The target is an alpha/beta hydrolase family protein from the PVC group.

Target sequence: MIRLLPLPALCFACLAASTLPAADPTGELPHQRLLHYADDAGNEQPVRTKSDWEIRRRQILQGMEEATGPLPDRNNLPSLDIEVLETVQGEGYERQTVRFTTEPGDRLTAYLYVPAGASAGDPRPGIVALHPTHRIGKGVVDGQSERPNRAYGKELAERGYVVIAPDYISFGDSADYDFENDRYRTGTMKGIWNHMRCVDLLQQREDVIRGKIGTIGHSLGGHNAIFLGVFDERVQAIVSSCGWTPFHDYYGGKIAGWTSDRYMPSLKTDYDLDPDRVPFDFYELVAALAPRPFFSNSPLHDSNFDYRGVEKAIPKARRVYELYDAANNLRVVYPNAQHDFPPAVRFESYRFLDEHLGHTPRNGESGAGTDES

Starting binder: DELEELEEELIMLMVRFKKLVKKYEETGSPKILKKIIETMEAMIFILERMKDAIEKEEEEEEN

The predicted pose of the binder on its target:
């Protein structure tokens, strides 16, 4: 036993005091440490390069799968076996009700919008349009609900996109989905699987430009668009309306609304509704989209998806985009609105999709509404 | 608006609850009974959120 009295004891005490955990980890939320990764030894390292970020990105996806269950293997996918159940004429498009195989023993119903003139000789970008919370599912993005500002499936078809709008499990034509006999830990991961099959469907079409797929959604559809973008790199542009904020900023950090078997029951069963214990958060998922174009509508008066959480997260996500020289691919707007997708912002998001998917609108949009500068 | 989305969540949980009760009557499964309890807990949470939204609207009218 070595005892250092008089001066070494003081130096030892000063060293012990300087090595005390003065940095209180309660002041560092997980989103504040976005730009650090764990190396092979488990030590925390700063993200400084794209290579560092790729490690961090894999850790983000691991956290998401830990919470939601693994994405099933996509080798040997069954054919889509597409069945057209109904065809309706719209303004400048044909809307089909289609049914197709997502996996053995499961078929999904969607709207498929085919704009007039779309063909192998005039192919269009593809869109996965993801609906907000409503019993009628996909009908909302067709304008069949009483809610204004939600018809982005129909509106993008009118604009000349090929659009698929699926029902989620337990919504619309999937109302009788059997949660008790599926292979998924969470409804969220089944949703991701199904929406990736929608991308498979679009990529298979001769009238869709391969590699020009976007996704858009509001509310429930807004975070489902983020989830699809994170898990499917074929999705080139992502629009989320009122769809995200860090879990601590969601409804005052009260995350029980995410826990039904349609979503993520693990937030209760595994993490005790504690945002600090959830192994992923939305600020990580948004950064994981980099360098792909991302548009967020985050209104000032949304009482669920608090814009102040988005404001804290976006500067850090932008630093990730800067590693790729892609800072301009990240767009966030904060309109003076409630939980809504107002026309000005909604059509700004359509122009964002046009730009990043290389699309010229086909709907006779007036010159006054066209940004041609 | 937010209240309309909460109403849709509640309705869908009620439909889920009815289906689970029927499945429990047919099977007697403890797993199904647990899901019934979890569904009821989710409905209670949605009702509390709806109550908060209604009280906020009433306070704004009384200003």
């Amino acid at each position: 036993m070595i005892r250092l009295l008089p001066l070494p004891a003081l130096c030892f005490a000063c060293l012990a005091a300087s090595t005390l955990p003065a940095a209180d980890p309660t002041g560092e939320l997980p989103h504040q440490r976005l730009l650090h990764y764990a190396d092979d030894a488990g030590n925390e390292q700063p993200v400084r390069t794209k290579s560092d970020w790729e490690i961090r990105r894999r850790q983000i996806l691991q956290g998401m799968e830990e919470a939601t269950g693994p994405l099933p293997d996509r080798n040997n996918l069954p054919s889509l076996d597409i069945e057209v159940l109904e065809t309706v004429q719209g303004e400048g498009y044909e809307r089909q009700t289609v049914r197709f195989t997502t996996e053995p023993g499961d078929r999904l119903t969607a709207y498929l919008y085919v704009p007039a003139g779309a063909s192998a000789g005039d192919p269009r970008p593809g869109i996965v349009a993801l609906h907000p919370t409503h019993r009628i599912g996909k009908g909302v993005v067709d304008g069949q609900s009483e809610r204004p500002n939600r018809a982005y499936g129909k509106e993008l078809a009118e604009r000349g996109y090929v659009v698929i709008a699926p029902d989620y499990i337990s919504f619309g034509d999937s109302a009788d989905y059997d949660f008790e006999n599926d292979r998924y830990r969470t409804g969220t991961m089944k949703g991701i699987w199904n929406h990736m099959r929608c991308v498979d469907l679009l990529q298979q079409r001769e009238d869709v430009i391969r590699g020009k797929i976007g996704t858009i959604g509001h509310s429930l559809g807004g975070h489902n668009a983020i989830f699809l973008g994170v898990f499917d790199e074929r999705v080139q542009a992502i629009v989320s309306s009122c769809g995200w904020t860090p879990f601590h900023d969601y409804y005052g950090g009260k995350i029980a609304g995410w826990t039904s078997d349609r979503y993520m029951p693990s937030l209760k069963t595994d993490y005790d509704l504690d945002p600090d214990r959830v192994p992923f958060d939305f600020y990580e998922l948004v950064a994981a989209l980099a360098p792909r174009p991302f548009f967020s509508n985050s209104p000032l008066h949304d009482s669920n998806f608090d814009y102040r959480g988005v404001e804290k997260a976006i500067p850090k996500a932008r630093r990730v985009y800067e590693l790729y020289d892609a800072a301009n691919n990240l767009r966030v707007v904060y309109p003076n609105a409630q939980h809504d997708f107002p026309p000005a912002v909604r059509f700004e998001s359509y122009r964002f999709l046009d730009e990043h998917l290389g699309h010229t609108p086909r709907n006779g949009e007036s010159g006054a509404g066209t940004d041609e500068s | 608006d937010e209240l309309e989305e909460l109403e849709e969540e509640l309705i869908m949980l009620m439909v889920r609850f009815k289906k689970l009760v029927k499945k429990y009557e047919e099977t007697g499964s403890p797993k199904i009974l647990k899901k019934i309890i979890e569904t009821m807990e989710a409905m209670i949470f949605i009702l509390e959120r709806m109550k908060d939204a209604i009280e906020k609207e009433e306070e704004e009218e009384e200003n």

All structures and verdicts on binding here come from computation, not measurement.

What happens when the binder takes the edits K23E and E41S? The pair is predicted to destabilize the complex. In the binder's first helix, K23 loses its salt bridges to target D178 and E180, and the glutamate puts a like charge beside E180. In the second helix, S41 trades a salt bridge to target K268 for a hydrogen bond. Either change could be responsible.

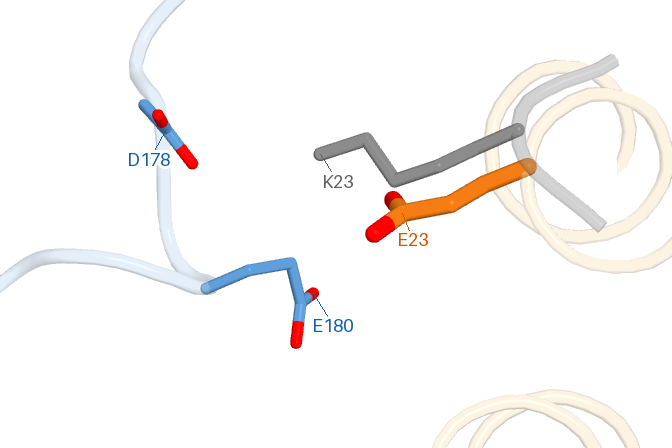
K23E beside target D178 and E180, with the old side chain gray, the new one orange and target residues blue. Here and below, any dashes link polar atoms that lie close in one sampled model; the text goes by what most predictions agree on, which may be fewer bonds.

How does E4S fare in the first helix? It scores level with the parent sequence, still the starting binder, and is not kept. Serine preserves the backbone hydrogen bond to target R147 and adds another hydrogen bond to it, while binder K35 loses some contact elsewhere.

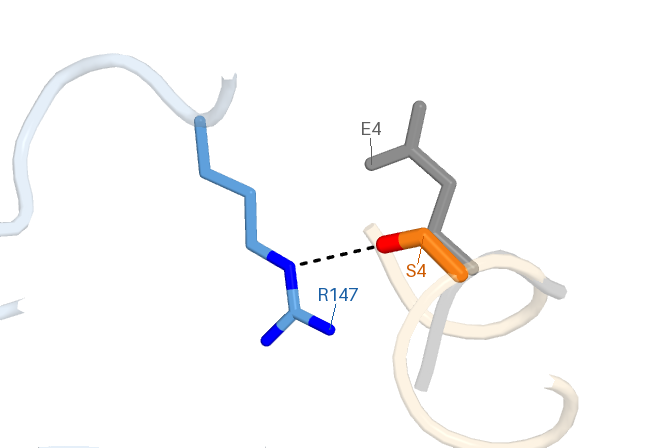
E4S beside target R147.

What do E5D, E9D and F45Y do together? They underperform in silico. D5 keeps the salt bridge to target R147 but loses hydrogen bonds to S219 and H339. D9 only grazes target T133, R262 and Y263, which E9 engages closely. Y45 retains its packing and adds a hydrogen bond to the backbone of target K254. Aspartate is one carbon shorter than glutamate, so lost reach is a plausible cause.

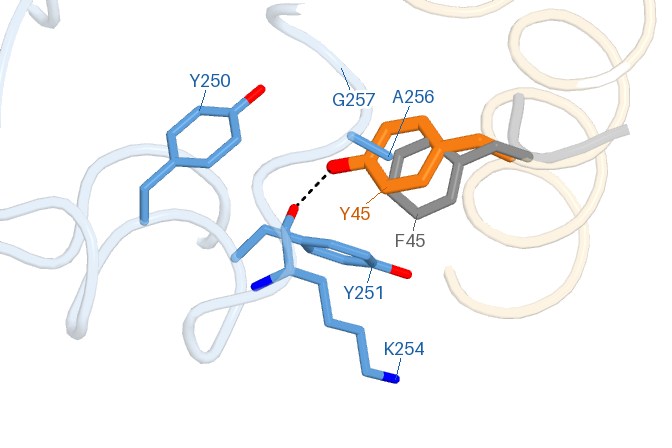
F45Y among target Y250, Y251, K254, A256 and G257.

And I11A with K19Q, both in the first helix? The prediction is essentially unchanged, and the parent sequence stays. A11 largely withdraws from target R135. Q19 still hydrogen-bonds to the backbone of target A175 but loses the salt bridge to D176. Neither lost contact seems essential.

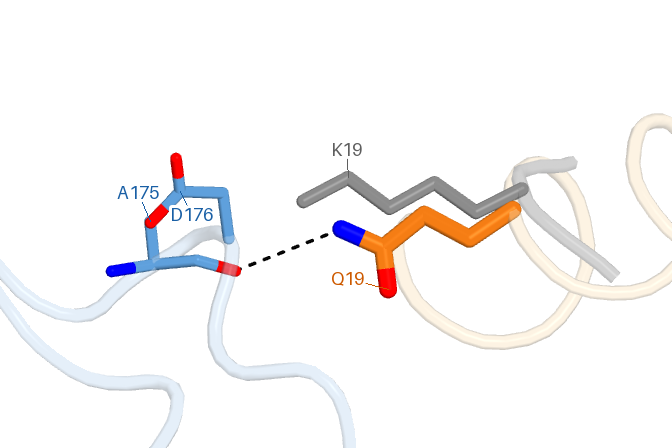
K19Q near target A175 and D176.

Where does a step combining L13Q and K18A lead? It comes out ahead in the prediction and becomes the parent sequence. Binder position 13 only brushes target S260 and R262 before and after, and position 18 has no lasting partner either way. Binder E5 newly rests against target T133, but the contacts do not really explain the gain.

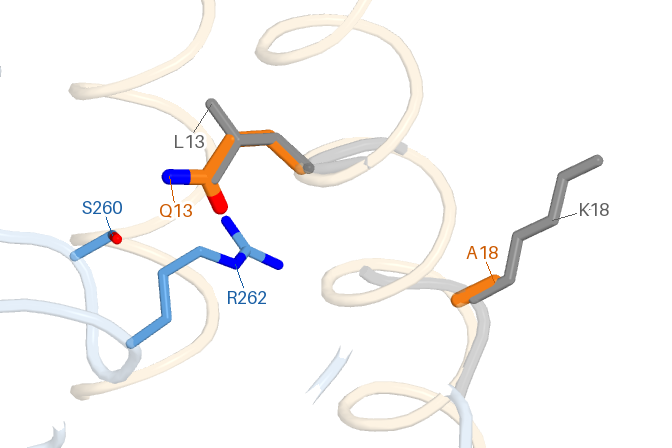
L13Q and K18A, with target S260 and R262.

What about M12F on its own? This edit is predicted to stabilize the complex and is carried forward. Methionine lies against target R135, F171 and R262, whereas phenylalanine meets S170, F179 and R262. A flat, rigid ring probably suits the surface offered by the aromatic F179 and the long R262 side chain. Next door, binder Q13 gains a hydrogen bond to target S260, though binder E2, E4 and I11 each lose a contact.

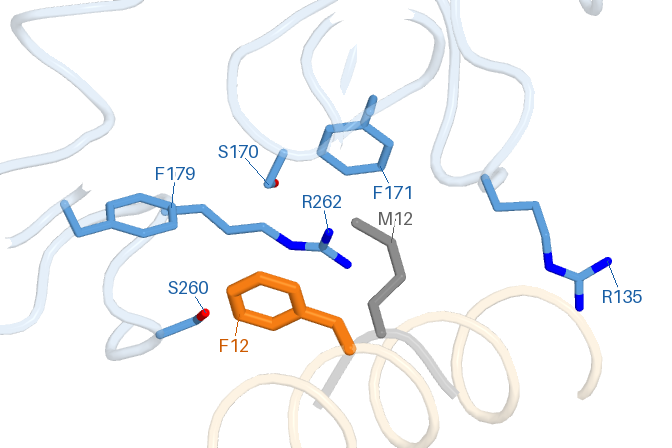
M12F among target R135, S170, F171, F179, S260 and R262.

How does K23I compare? It scores about the same and is left out. In this parent sequence, K23 simply leans on target E180, and isoleucine does likewise. A positive charge therefore seems optional here, although the earlier glutamate may have been unwelcome beside an acid.

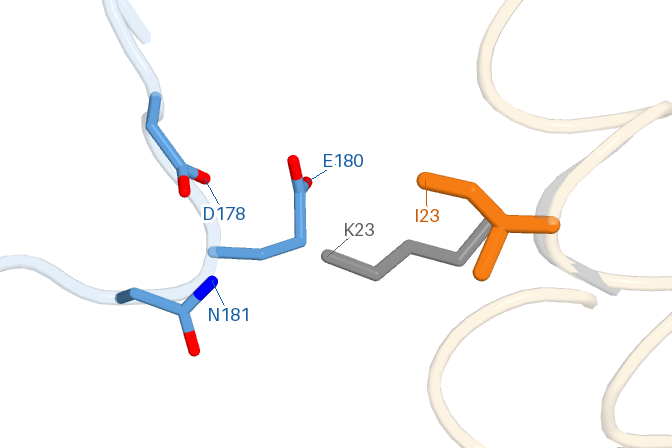
K23I near target D178, E180 and N181.

What follows from E5Q, K19N and E38L? The trio scores below the parent sequence. Q5 loses the hydrogen bonds to target S219 and H339, and N19 loses the salt bridge to D176. In the second helix, L38 removes a like charge near target D261 and settles against K268 and T269. Since the D176 bridge was given up earlier without apparent cost, position 5 is the likelier culprit.

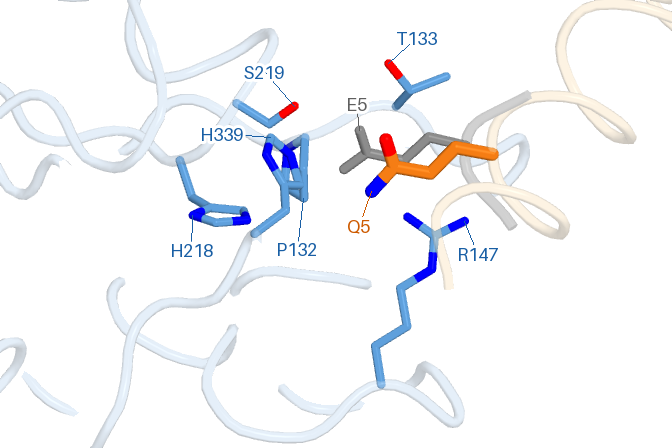
E5Q with target P132, T133, R147, H218, S219 and H339.

What of E2N and E60M, near opposite ends of the binder? The predicted result holds steady, and neither is adopted. N2 shifts its hydrogen bond from target S303 to H339 and nestles against N304, while binder D1 picks up S303. M60 replaces a hydrogen bond to target Q338 with packing. These outlying contacts appear exchangeable.

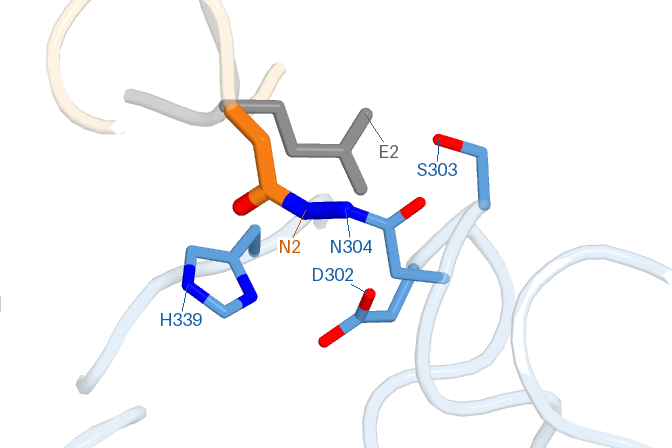
E2N near target D302, S303, N304 and H339.

Suppose the step is E5Q with E8Q? This variant comes out behind in the prediction. Q5 again loses its hydrogen bonds to target S219 and H339. Q8 keeps contact with target H134 and the R135 backbone, but loses the R135 salt bridge and its packing against T133 and R135. Glutamine is close to glutamate in size, which suggests that charge matters at one or both positions.

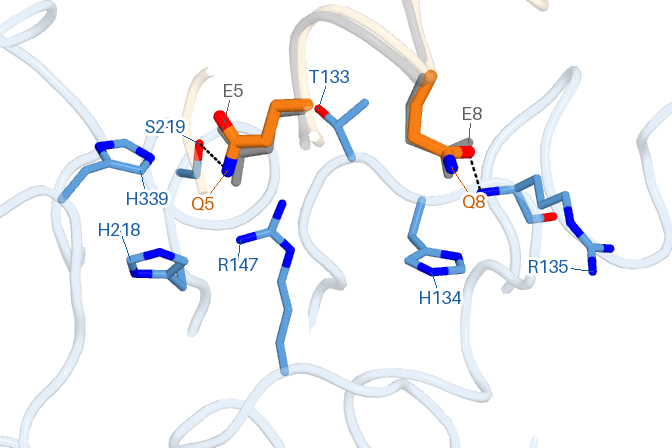
E8Q and E5Q with target T133, H134, R135, R147, H218, S219 and H339.

How do E8D and R49F turn out? They are predicted to destabilize the complex. D8 forms salt bridges to target R135 and R147, but loses the hydrogen bond to the R135 backbone and some packing. In the second helix, F49 lies against target Y251 and K254, giving up arginine's hydrogen bonds to Y250 and N304. Binder F45 meanwhile loses Y251 and K254, so the new ring may be displacing it. Either edit could carry the cost.

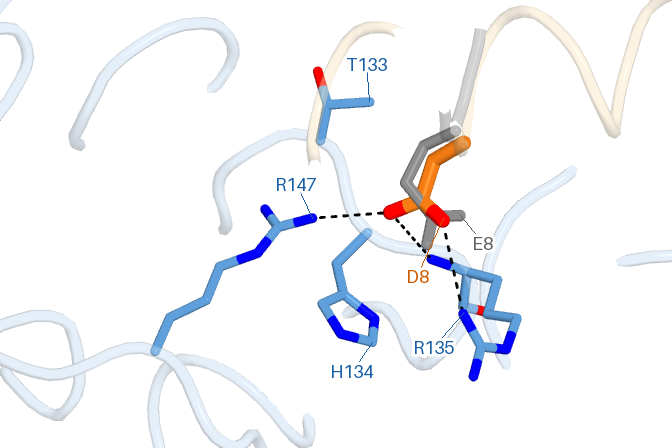
E8D beside target T133, H134, R135 and R147.

What comes of E38N, A42L and R49W, all in the second helix? Together they outperform the parent sequence in silico and replace it. N38 removes the like charge near target D261 and hydrogen-bonds to K268. L42 reaches target S260, where alanine has no steady partner. W49 spreads across target Y250, Y251 and N304. Unlike phenylalanine, its broader ring keeps all of arginine's neighbors, which may help, but no edit can be credited alone.

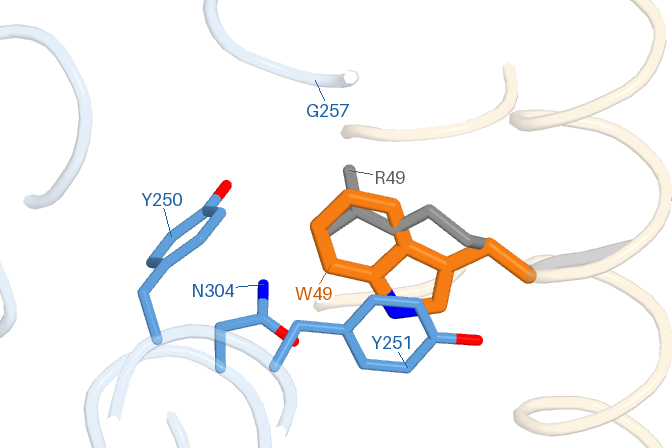
R49W among target Y250, Y251, G257 and N304.

What is the effect of E5I, E8K and E41R? The variant scores far below the parent sequence. I5 loses the salt bridge to target R147 and the hydrogen bonds to S219 and H339. K8 loses its hold on target R135, and R41 no longer pairs with target K268. Removing acids that face basic residues, and making two of them positive, probably turns attraction into repulsion.

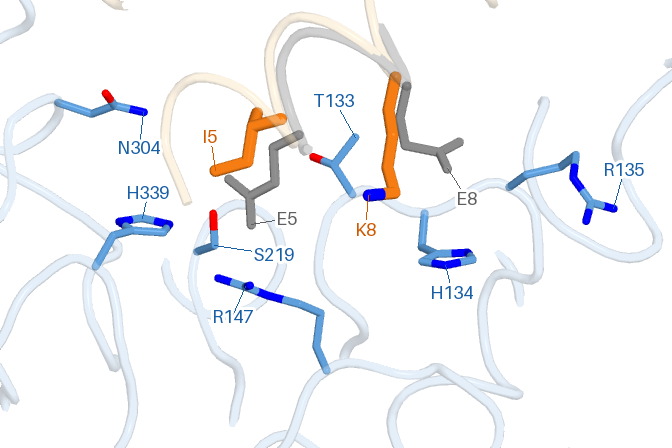
E5I and E8K with target T133, H134, R135, R147, S219, N304 and H339.

How does E4S fare in this parent sequence, joined by E58I? The two tie with it in the prediction and are not kept. S4 exchanges a salt bridge to target R147 for a hydrogen bond and removes a like charge near E146, changes that may cancel. Binder position 58 makes no regular contact with either side chain.

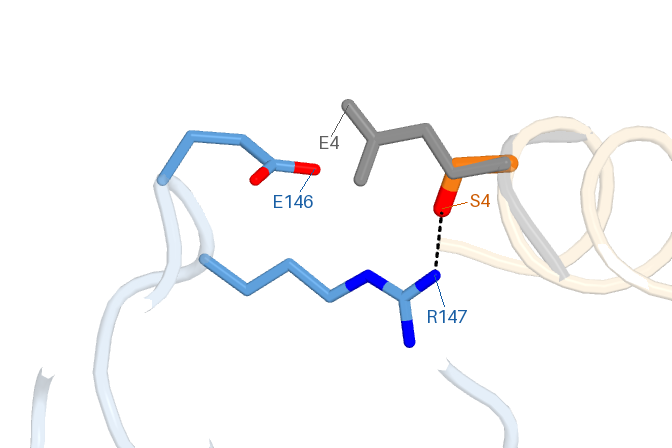
E4S beside target E146 and R147.

The best design carries L13Q, K18A, M12F, E38N, A42L and R49W, and it scores far above the start, with a confidently predicted interface.

Best design: DELEELEEELIFQMVRFAKLVKKYEETGSPKILKKIINTMELMIFILEWMKDAIEKEEEEEEN

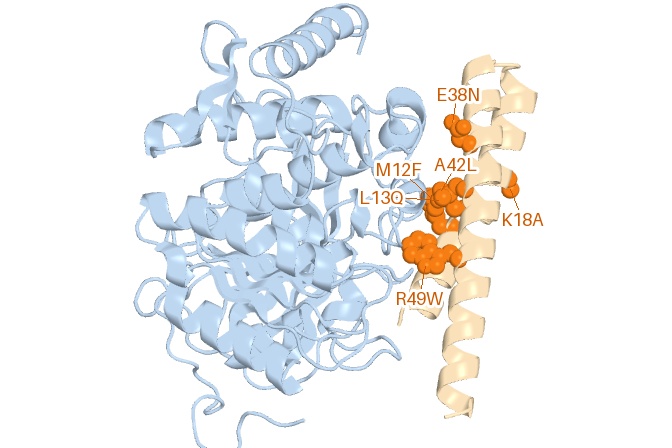
The whole final complex, with the target pale blue, the binder pale orange and side chains that differ from the start as orange spheres.

What does this target want from a binder? On the first helix, the predictions favor glutamates: E5 for target R147, S219 and H339, E8 for R135, and E9 for S260, R262 and Y263. Every variant that shortens, neutralizes or reverses one of these falls behind, though always with other edits present. The best-isolated preference is phenylalanine at binder position 12, against target F179 and R262. Binder R16 bridges target E180 and D261, but is never varied.

On the second helix, the predictions favor aromatic F45 and W49 around target Y251, nonpolar L42 against S260, and polar N38 with acidic E41 facing K268, all judged in combination. Binder positions 2, 4, 11, 19, 58 and 60 appear more forgiving. The changes to avoid are those that cost the central glutamates their reach or charge, put positive side chains opposite target R135 or K268, or place an acid beside target E180.